The target was the STAS domain-containing protein from Rhodobacterales.

Target sequence: MTRHVPLHDRLDHRSAPALLEALRAGAGDDLVLDAADVRHLGALPLQILLSAAKTRAASGRSTRLVNASDACLEMLDLFGFTPDTLTRPETWT

Starting nanobody, numbered sequentially along the chain: QVQLVESGGGLVQPGGSLRLSCAASGRTSSIGAVNWVRQPPGKGLEWVSGISSKGAYTTYADSVEGRFTIIRDNDKKMVYLQMTSLKTEDTAVYYCAKGFPLLSFGPDHYEGQGTQVTVSS

Computed backbone of the complex, before any changes:
């Protein structure tokens, strides 16, 4: 029912295909994104995370982002997000 | 309401440098996080670089890392993109946007007319 996905330390265009496959593999489950290791976040992986949260919400499933370090919070801020808003498409305007 | 205006584009030769400016207009004390995106001829928007609200985090697309530097001056309400070692593939219209322009969620963030950069010998 819940899929736990540990995020790579460097989320960039090189790691994006692996991230996409991991998120597709449990698309029918609730999702927990574990950001404990994240040290870099690029735009393409961010778009993949947003798409995954939107897909889950459309089928009544939840997404959460957990264990974000202060550095990860700054990375999300760069793109205009918090862990809460990133994973809650109803808050996107 | 903050509007962002791009400037500083031009024609340069490969290996050249340009500095793009992103200026906030309106009555605001800060502009928050800013991202640069670009649209090469006949292609979609491509994210280039971003800087967090406090300037503590900057990030770059792999294709420009080491060549471009994003800088903010909050006293002047300015963000700059310093471009060096320019290549012909850097030719594009460049836009700055508040936050992330959510291309997969709508075209909300093409806010100005952009500034044209042409890298050609």
């Amino acid at each position: 029912m819940t899929r736990h996905v540990p995020l790579h330390d460097r989320l960039d265009h090189r790691s994006a295909p692996a991230l996409l496959e991991a998120l597709r593999a449990g698309a029918g489950d609730d999702l927990v994104l574990d950001a404990a290791d994240v040290r870099h976040l690029g735009a393409l992986p961010l778009q993949i995370l947003l798409s995954a949260a939107k897909t889950r919400a459309a089928s009544g499933r939840s997404t959460r982002l957990v264990n974000a370090s202060d550095a990860c919070l700054e990375m999300l801020d760069l793109f205009g997000f918090t862990p809460d808003t990133l994973t809650r498409p109803e808050t996107w305007t | 309401q903050v509007q962002l205006v791009e400037s500083g584009g031009g024609l340069v030769q490969p290996g050249g440098s340009l500095r793009l400016s992103c200026a906030a207009s309106g009555r605001t004390s800060s502009i928050g996080a800013v991202n640069w995106v670009r649209q090469p001829p006949g292609k979609g928007l491509e994210w280039v670089s971003g800087i967090s609200s406090k300037g503590a985090y900057t990030t770059y697309a792999d294709s420009v890392e080491g060549r471009f530097t994003i800088i903010r001056d909050n006293d002047k309400k300015m963000v700059y993109l310093q471009m060096t070692s320019l290549k012909t593939e850097d030719t594009a219209v460049y836009y700055c946007a508040k936050g992330f322009p959510l291309l997969s969620f709508g075209p909300d963030h093409y806010e100005g007319q952009g500034t044209q950069v042409t890298v050609s010998s």

All structures and binding effects described here came from computation, and none was measured.

The first trial combined the binder swaps K54->T and A56->R, at two positions that only grazed target E74. The predicted effect was positive, and the variant became the incumbent. T54 now hydrogen-bonded to E74 while R56 remained a marginal contact, and binder S52 and S53 each lost a contact, with target L78 and D77 respectively. A short hydroxyl side chain may have suited the carboxylate better than a flexible lysine, although neither swap was tested alone.

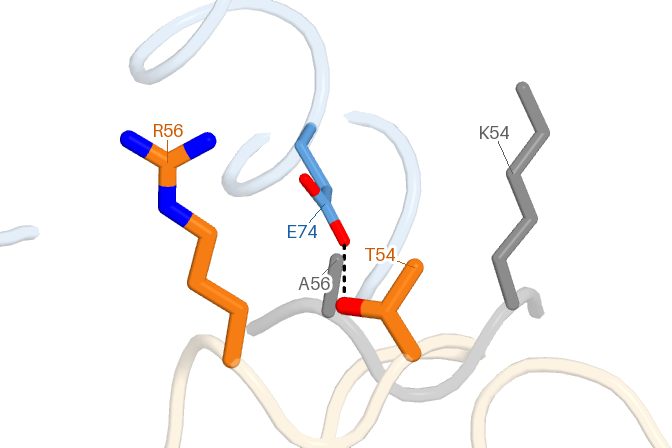
K54->T and A56->R beside target E74, with old side chains in gray, new ones in orange and target residues in blue. Here and below, any dashes link polar atoms that lie close in one sampled model; the text counts only contacts that most of the models share.

Next, T54->S removed a methyl group from the residue bonded to target E74. The predicted effect was neutral, so threonine stayed. Serine made the same hydrogen bond, suggesting that the hydroxyl mattered more than the methyl.

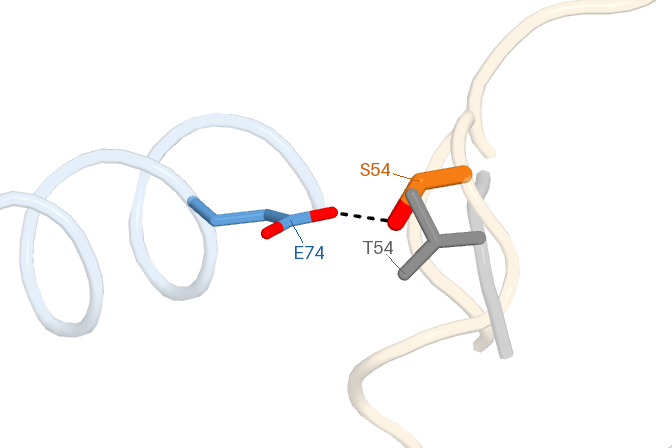
T54->S beside target E74.

The third trial paired G50->A with L103->Y. The glycine had lightly touched target L78, and the leucine had no consistent partner. The predicted effect was strongly negative. No reliable binding pose emerged, so crowding near L78 and a poorly accommodated tyrosine both remained possible causes.

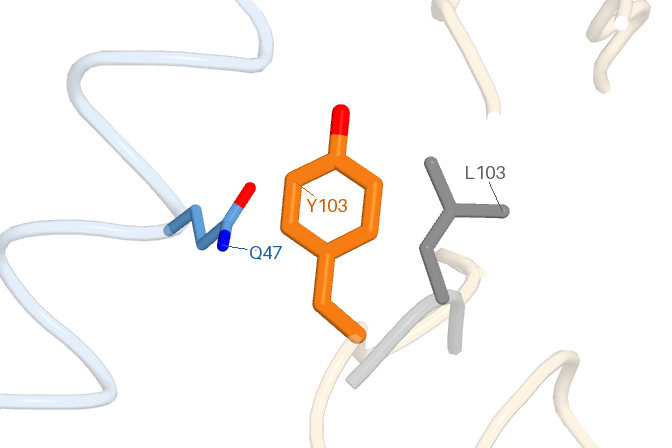
L103->Y with target Q47.

F100->Q and F105->L then replaced two aromatic residues. Binder F100 had packed against target A43, L46, Q47, L50, F79 and F81 and shared a backbone hydrogen bond with F79, whereas F105 had no stable contact in the incumbent. Together the swaps had a positive predicted effect, and both were kept. Q100 hydrogen-bonded to the backbone of target G80 and lay against G80 and F81, while binder P101 gained contact with target F79, and binder L102 with target A43 and L46. The loop appeared to have resettled, with a polar residue meeting the target backbone and its neighbours covering part of the hydrophobic surface.

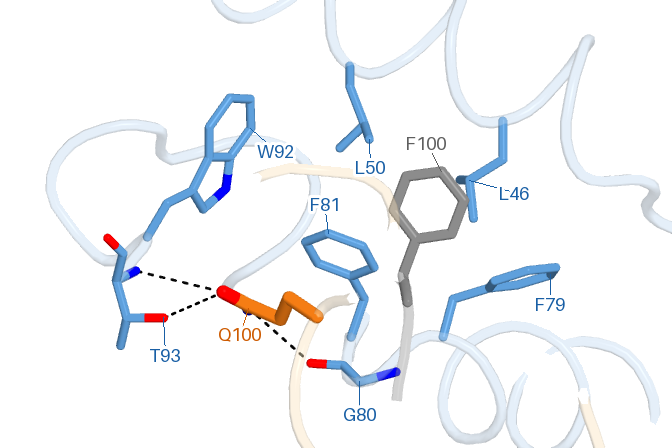
F100->Q among target L46, L50, F79, G80 and F81.

In the fifth trial, A33->W and S53->R enlarged an alanine resting on target L78 and a serine at the edge of target D77. The predicted effect was large and negative, and the complex could not be modelled with confidence. Tryptophan may have overfilled the space beside L78, but the arginine could also have contributed.

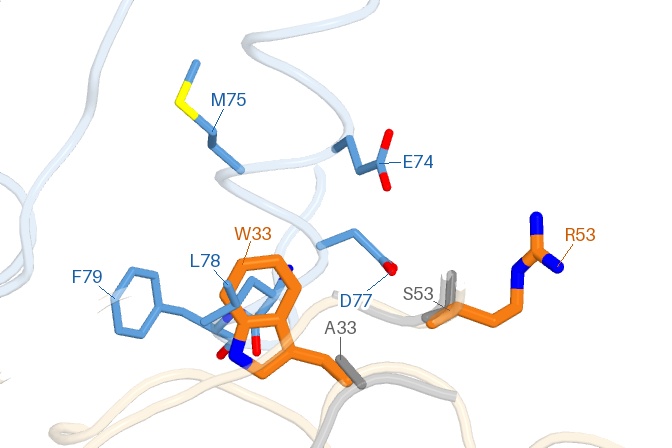
A33->W and S53->R laid onto the earlier design's pose, near target E74, D77 and L78.

Q100->K placed a charge on the residue that touched target G80 and F81. This had no appreciable predicted effect, and glutamine was retained. Lysine reproduced both the packing and the hydrogen bond to the G80 backbone, so positive charge alone seemed to add little.

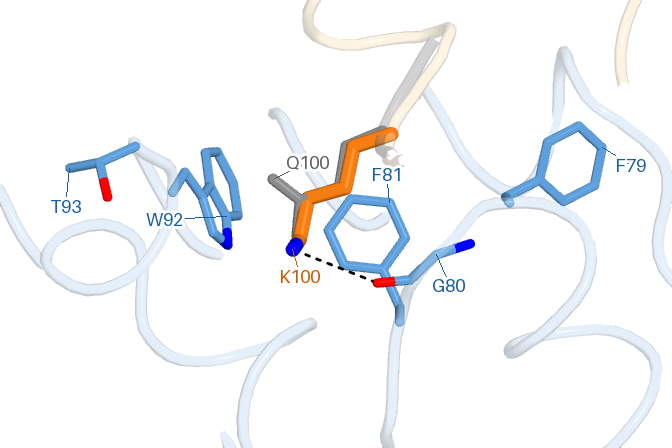
Q100->K with target F79, G80 and F81.

The same glutamine, still bonded to target G80, was next changed by Q100->R. Here the predicted effect was positive, and arginine entered the incumbent. It preserved the contacts with G80 and F81 and added a hydrogen bond to the backbone of target T91; elsewhere, binder T54 gained packing against target E74. The guanidinium group, with several donors, could probably bridge two backbone sites in a way that glutamine and lysine had not.

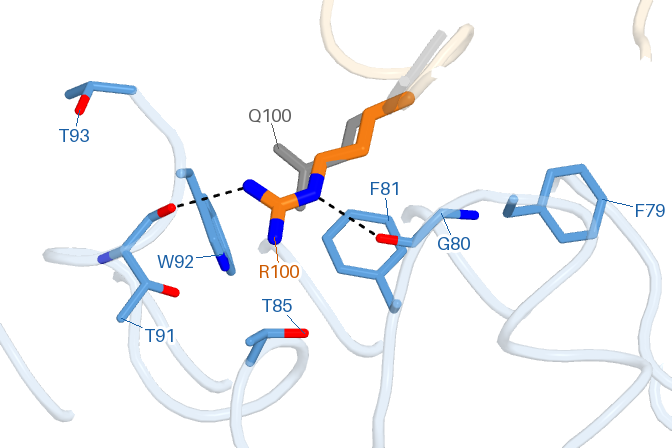
Q100->R with target G80, F81, T85 and T91.

The eighth trial joined T59->V to R100->Y. The threonine had rested on target L78 and F79, and the arginine had bridged target G80 and T91. A strongly negative predicted effect followed. V59 touched target H40 and L78, while Y100 lay against target A43, L46 and F79, hydrogen-bonding to Q47 and the F79 backbone. Binder P101 and L102 lost their contacts with F79, and binder L103 its contact with target F81. The ring seemed to have displaced its neighbours by occupying the former phenylalanine site, although the valine's share was unknown.

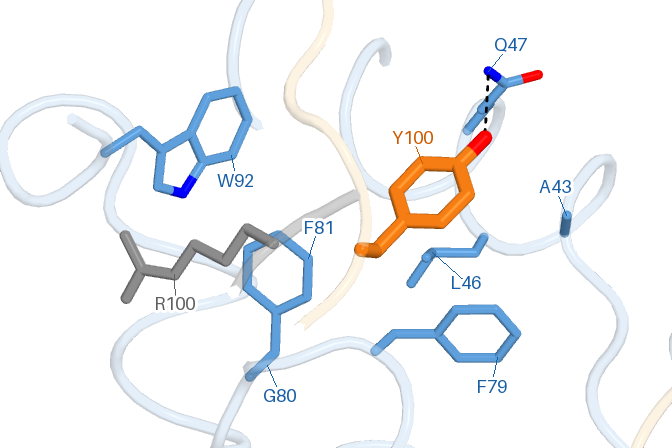
R100->Y among target A43, L46, Q47 and F79.

N35->D and R56->W altered two polar contacts: the asparagine's hydrogen bond to the backbone of target L78, and the salt bridge that the arginine had by then formed with target E74. Their predicted effect was negative by a wide margin. D35 scarcely reached L78, and W56 packed against target A71 and E74. Binder S53 and Y57 gained hydrogen bonds, but Y57 and P101 each lost a packing contact. Aspartate cannot ordinarily donate to a backbone carbonyl and tryptophan carries no charge, so either swap could have been costly.

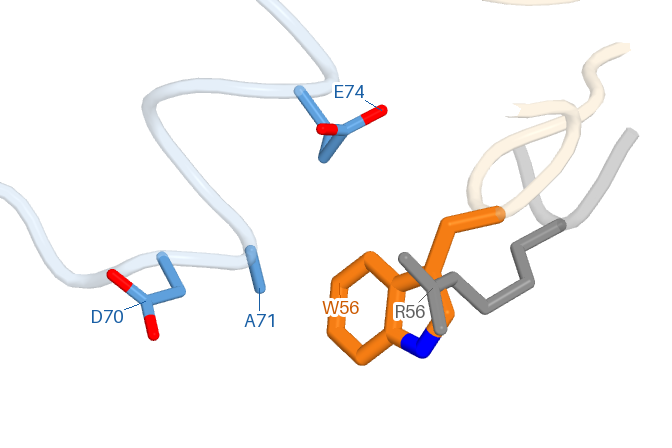
R56->W near target D70, A71 and E74.

L105->F restored the starting residue at a position with no persistent target contact. The predicted effect was negligible, and leucine stayed. Phenylalanine found no lasting partner either, which suggested that the gain in the fourth trial had come mainly from position 100.

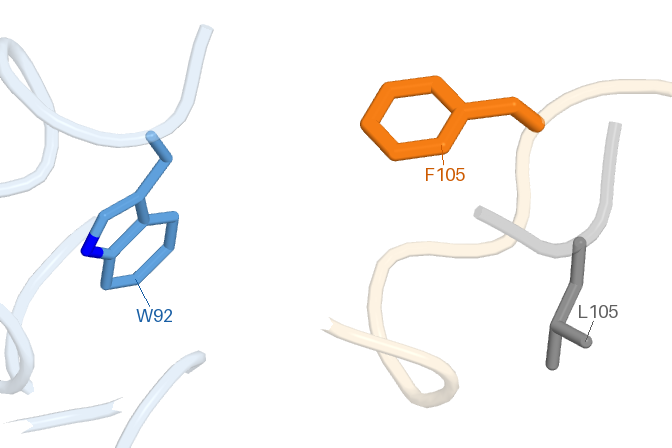
L105->F near target W92, with the old binder laid onto the new pose.

The eleventh trial introduced N35->L and R100->I, replacing the side chains that bonded to the target backbone at L78 and at G80 and T91, respectively. The predicted effect was strongly negative, with no dependable pose. Neither aliphatic side chain could supply those hydrogen bonds, a plausible cause that could not be assigned to one swap.

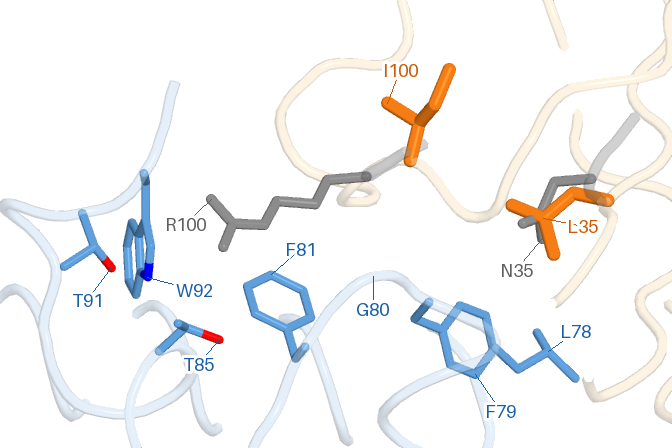
R100->I and N35->L with target L78, G80, F81 and T91.

G50->I and T54->V followed. The glycine lay just within reach of target L78, and the threonine held target E74 through packing and both backbone and side-chain hydrogen bonds. This pair had a large negative predicted effect and left the binding geometry uncertain. Valine lacked the hydroxyl shared by threonine and serine, and isoleucine may have crowded L78. Both enlargements of G50 had thus fared badly, though each came with a second swap.

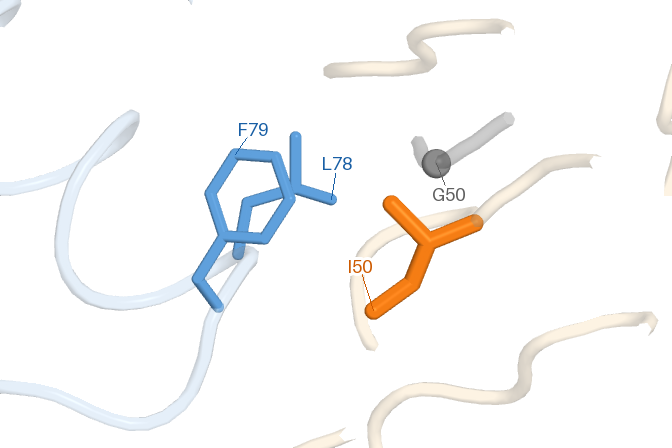
G50->I beside target L78 and F79.

In the thirteenth trial, S52->R replaced a serine that hydrogen-bonded to and packed against target E74, and R100->F replaced the bridge between target G80 and T91. The predicted effect proved strongly negative. Without a trustworthy pose, the cause could only be inferred: arginine may have been too long for the serine's site despite its complementary charge, and phenylalanine could not form the bridge.

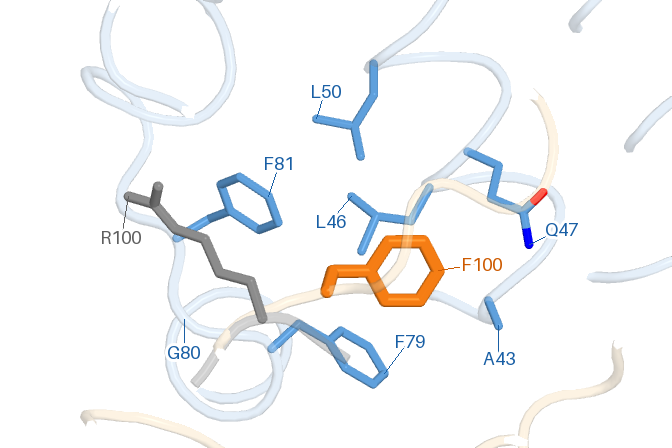
R100->F among target A43, L46, Q47, L50 and F79.

P101->Y was tested alone, at the proline lying against target F79. Its predicted effect was large and negative. Tyrosine made no sustained contact, and binder S52 and T59 lost packing against target E74 and F79, respectively. New hydrogen bonds from binder S53 to target D77, and between the backbones of binder R100 and target F79, did not compensate. Proline probably provided both a compact hydrophobic contact and a restraint on the loop's shape.

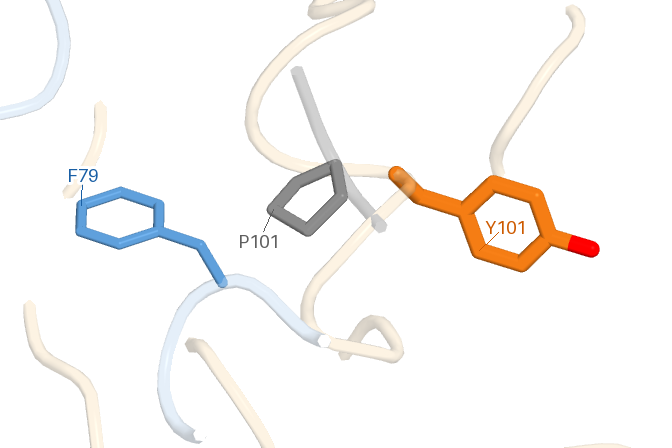
P101->Y beside target F79.

The fifteenth trial combined S29->F, at a serine with no regular target contact, with R100->Q, at the arginine bonded to target G80 and T91. The predicted effect was negative. F29 gained no steady partner, glutamine kept the G80 bond but not the one to T91, and binder T54 lost its packing against target E74. This mirrored the seventh trial, making the loss of arginine the likelier cause.

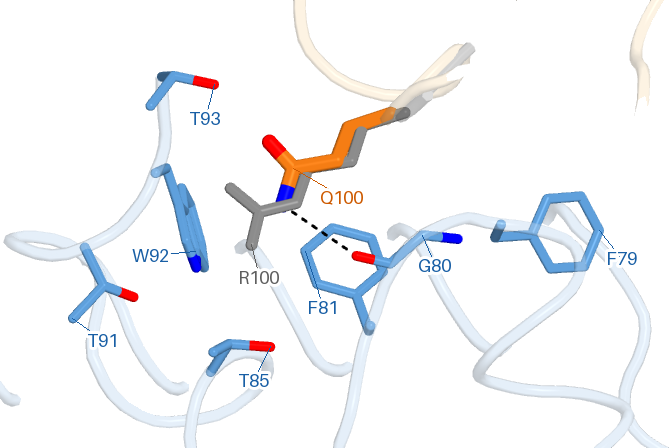
R100->Q with target G80, F81, T85 and T91.

I51->Q put a polar side chain in place of one that only brushed target L78. The swap had a negative predicted effect. Glutamine was equally peripheral, so its own contacts did not explain the result. Binder Y57, D62 and P101 lost packing against target A71, H13 and F79, respectively, while binder S53 and Y57 gained hydrogen bonds. The isoleucine may have supported the interface indirectly, through the nanobody's own fold.

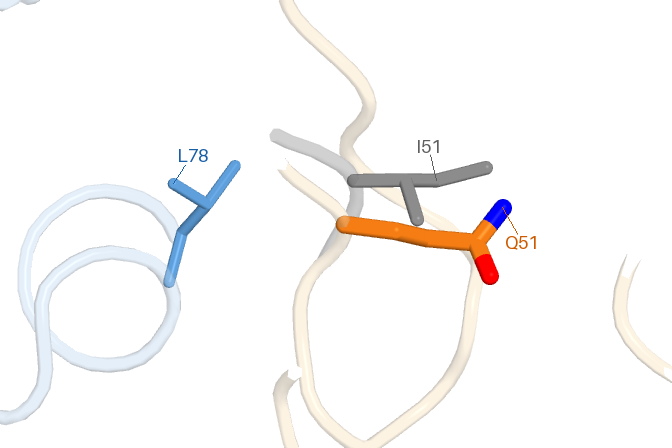
I51->Q near target L78.

A33->M and R100->A lengthened the residue resting on target L78 and truncated the one bonded to target G80 and T91. The predicted effect was strongly negative, and no credible pose was obtained. Added bulk at position 33 again accompanied a poor result, but the missing arginine hydrogen bonds offered another explanation.

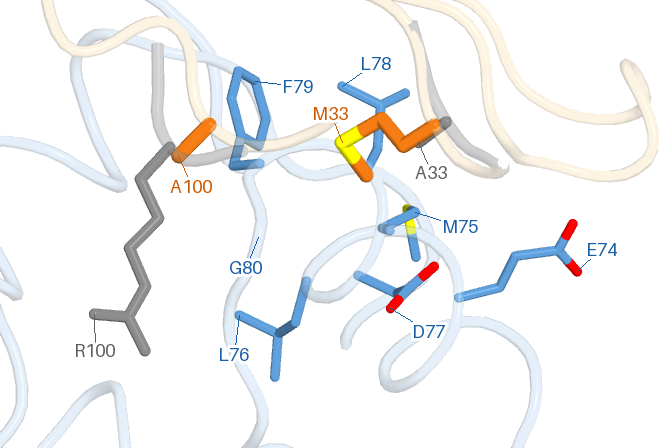
R100->A and A33->M laid onto the earlier design's pose, near target M75, L78, F79 and G80.

The best design was therefore the incumbent from the seventh trial, which differed from the start by K54->T, A56->R, F100->R and F105->L. Their combined predicted effect was strongly positive, and the interface was modelled with confidence.

Final sequence: QVQLVESGGGLVQPGGSLRLSCAASGRTSSIGAVNWVRQPPGKGLEWVSGISSTGRYTTYADSVEGRFTIIRDNDKKMVYLQMTSLKTEDTAVYYCAKGRPLLSLGPDHYEGQGTQVTVSS

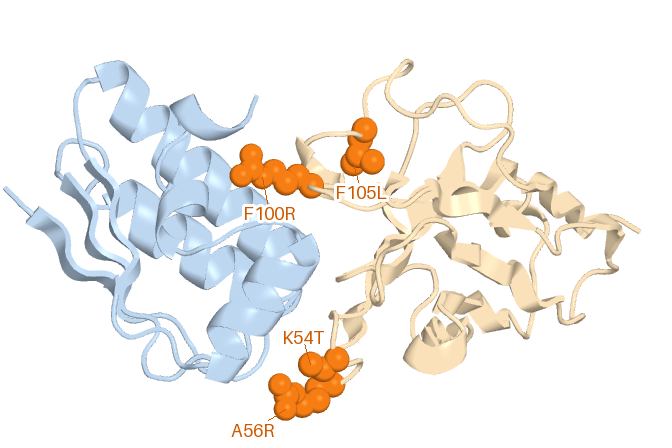
The whole final complex, with the target in pale blue, the binder in pale orange and the side chains that differ from the start as orange spheres.

Overall, the predictions favored a binder that covered the target's hydrophobic surface around L78 and F79 while donating hydrogen bonds to the nearby backbone. Arginine was the preferred residue among those tried at binder position 100, where it reached both target G80 and T91, and binder N35 bonded to the L78 backbone. Binder P101 lay on F79, with L102 and L103 extending the nonpolar cover to target A43, L46, F81 and W92, and binder A33, W47 and T59 added packing around L78 and F79. Target E74 was met by small hydroxyl side chains at binder positions 52 and 54, a positive charge at 56 and the ring of Y57, while binder D62 hydrogen-bonded to target H13. Binder position 105 accepted either leucine or phenylalanine.

The clearest changes to avoid were tyrosine in place of binder P101 and glutamine in place of I51, since each was tested alone. With less certainty, because the evidence came from paired swaps, the predictions also disfavored added bulk at positions 33, 50 and 52, loss of the hydrogen-bond donor at 35, removal of the polar partners of target E74, and an aromatic or aliphatic residue at 100.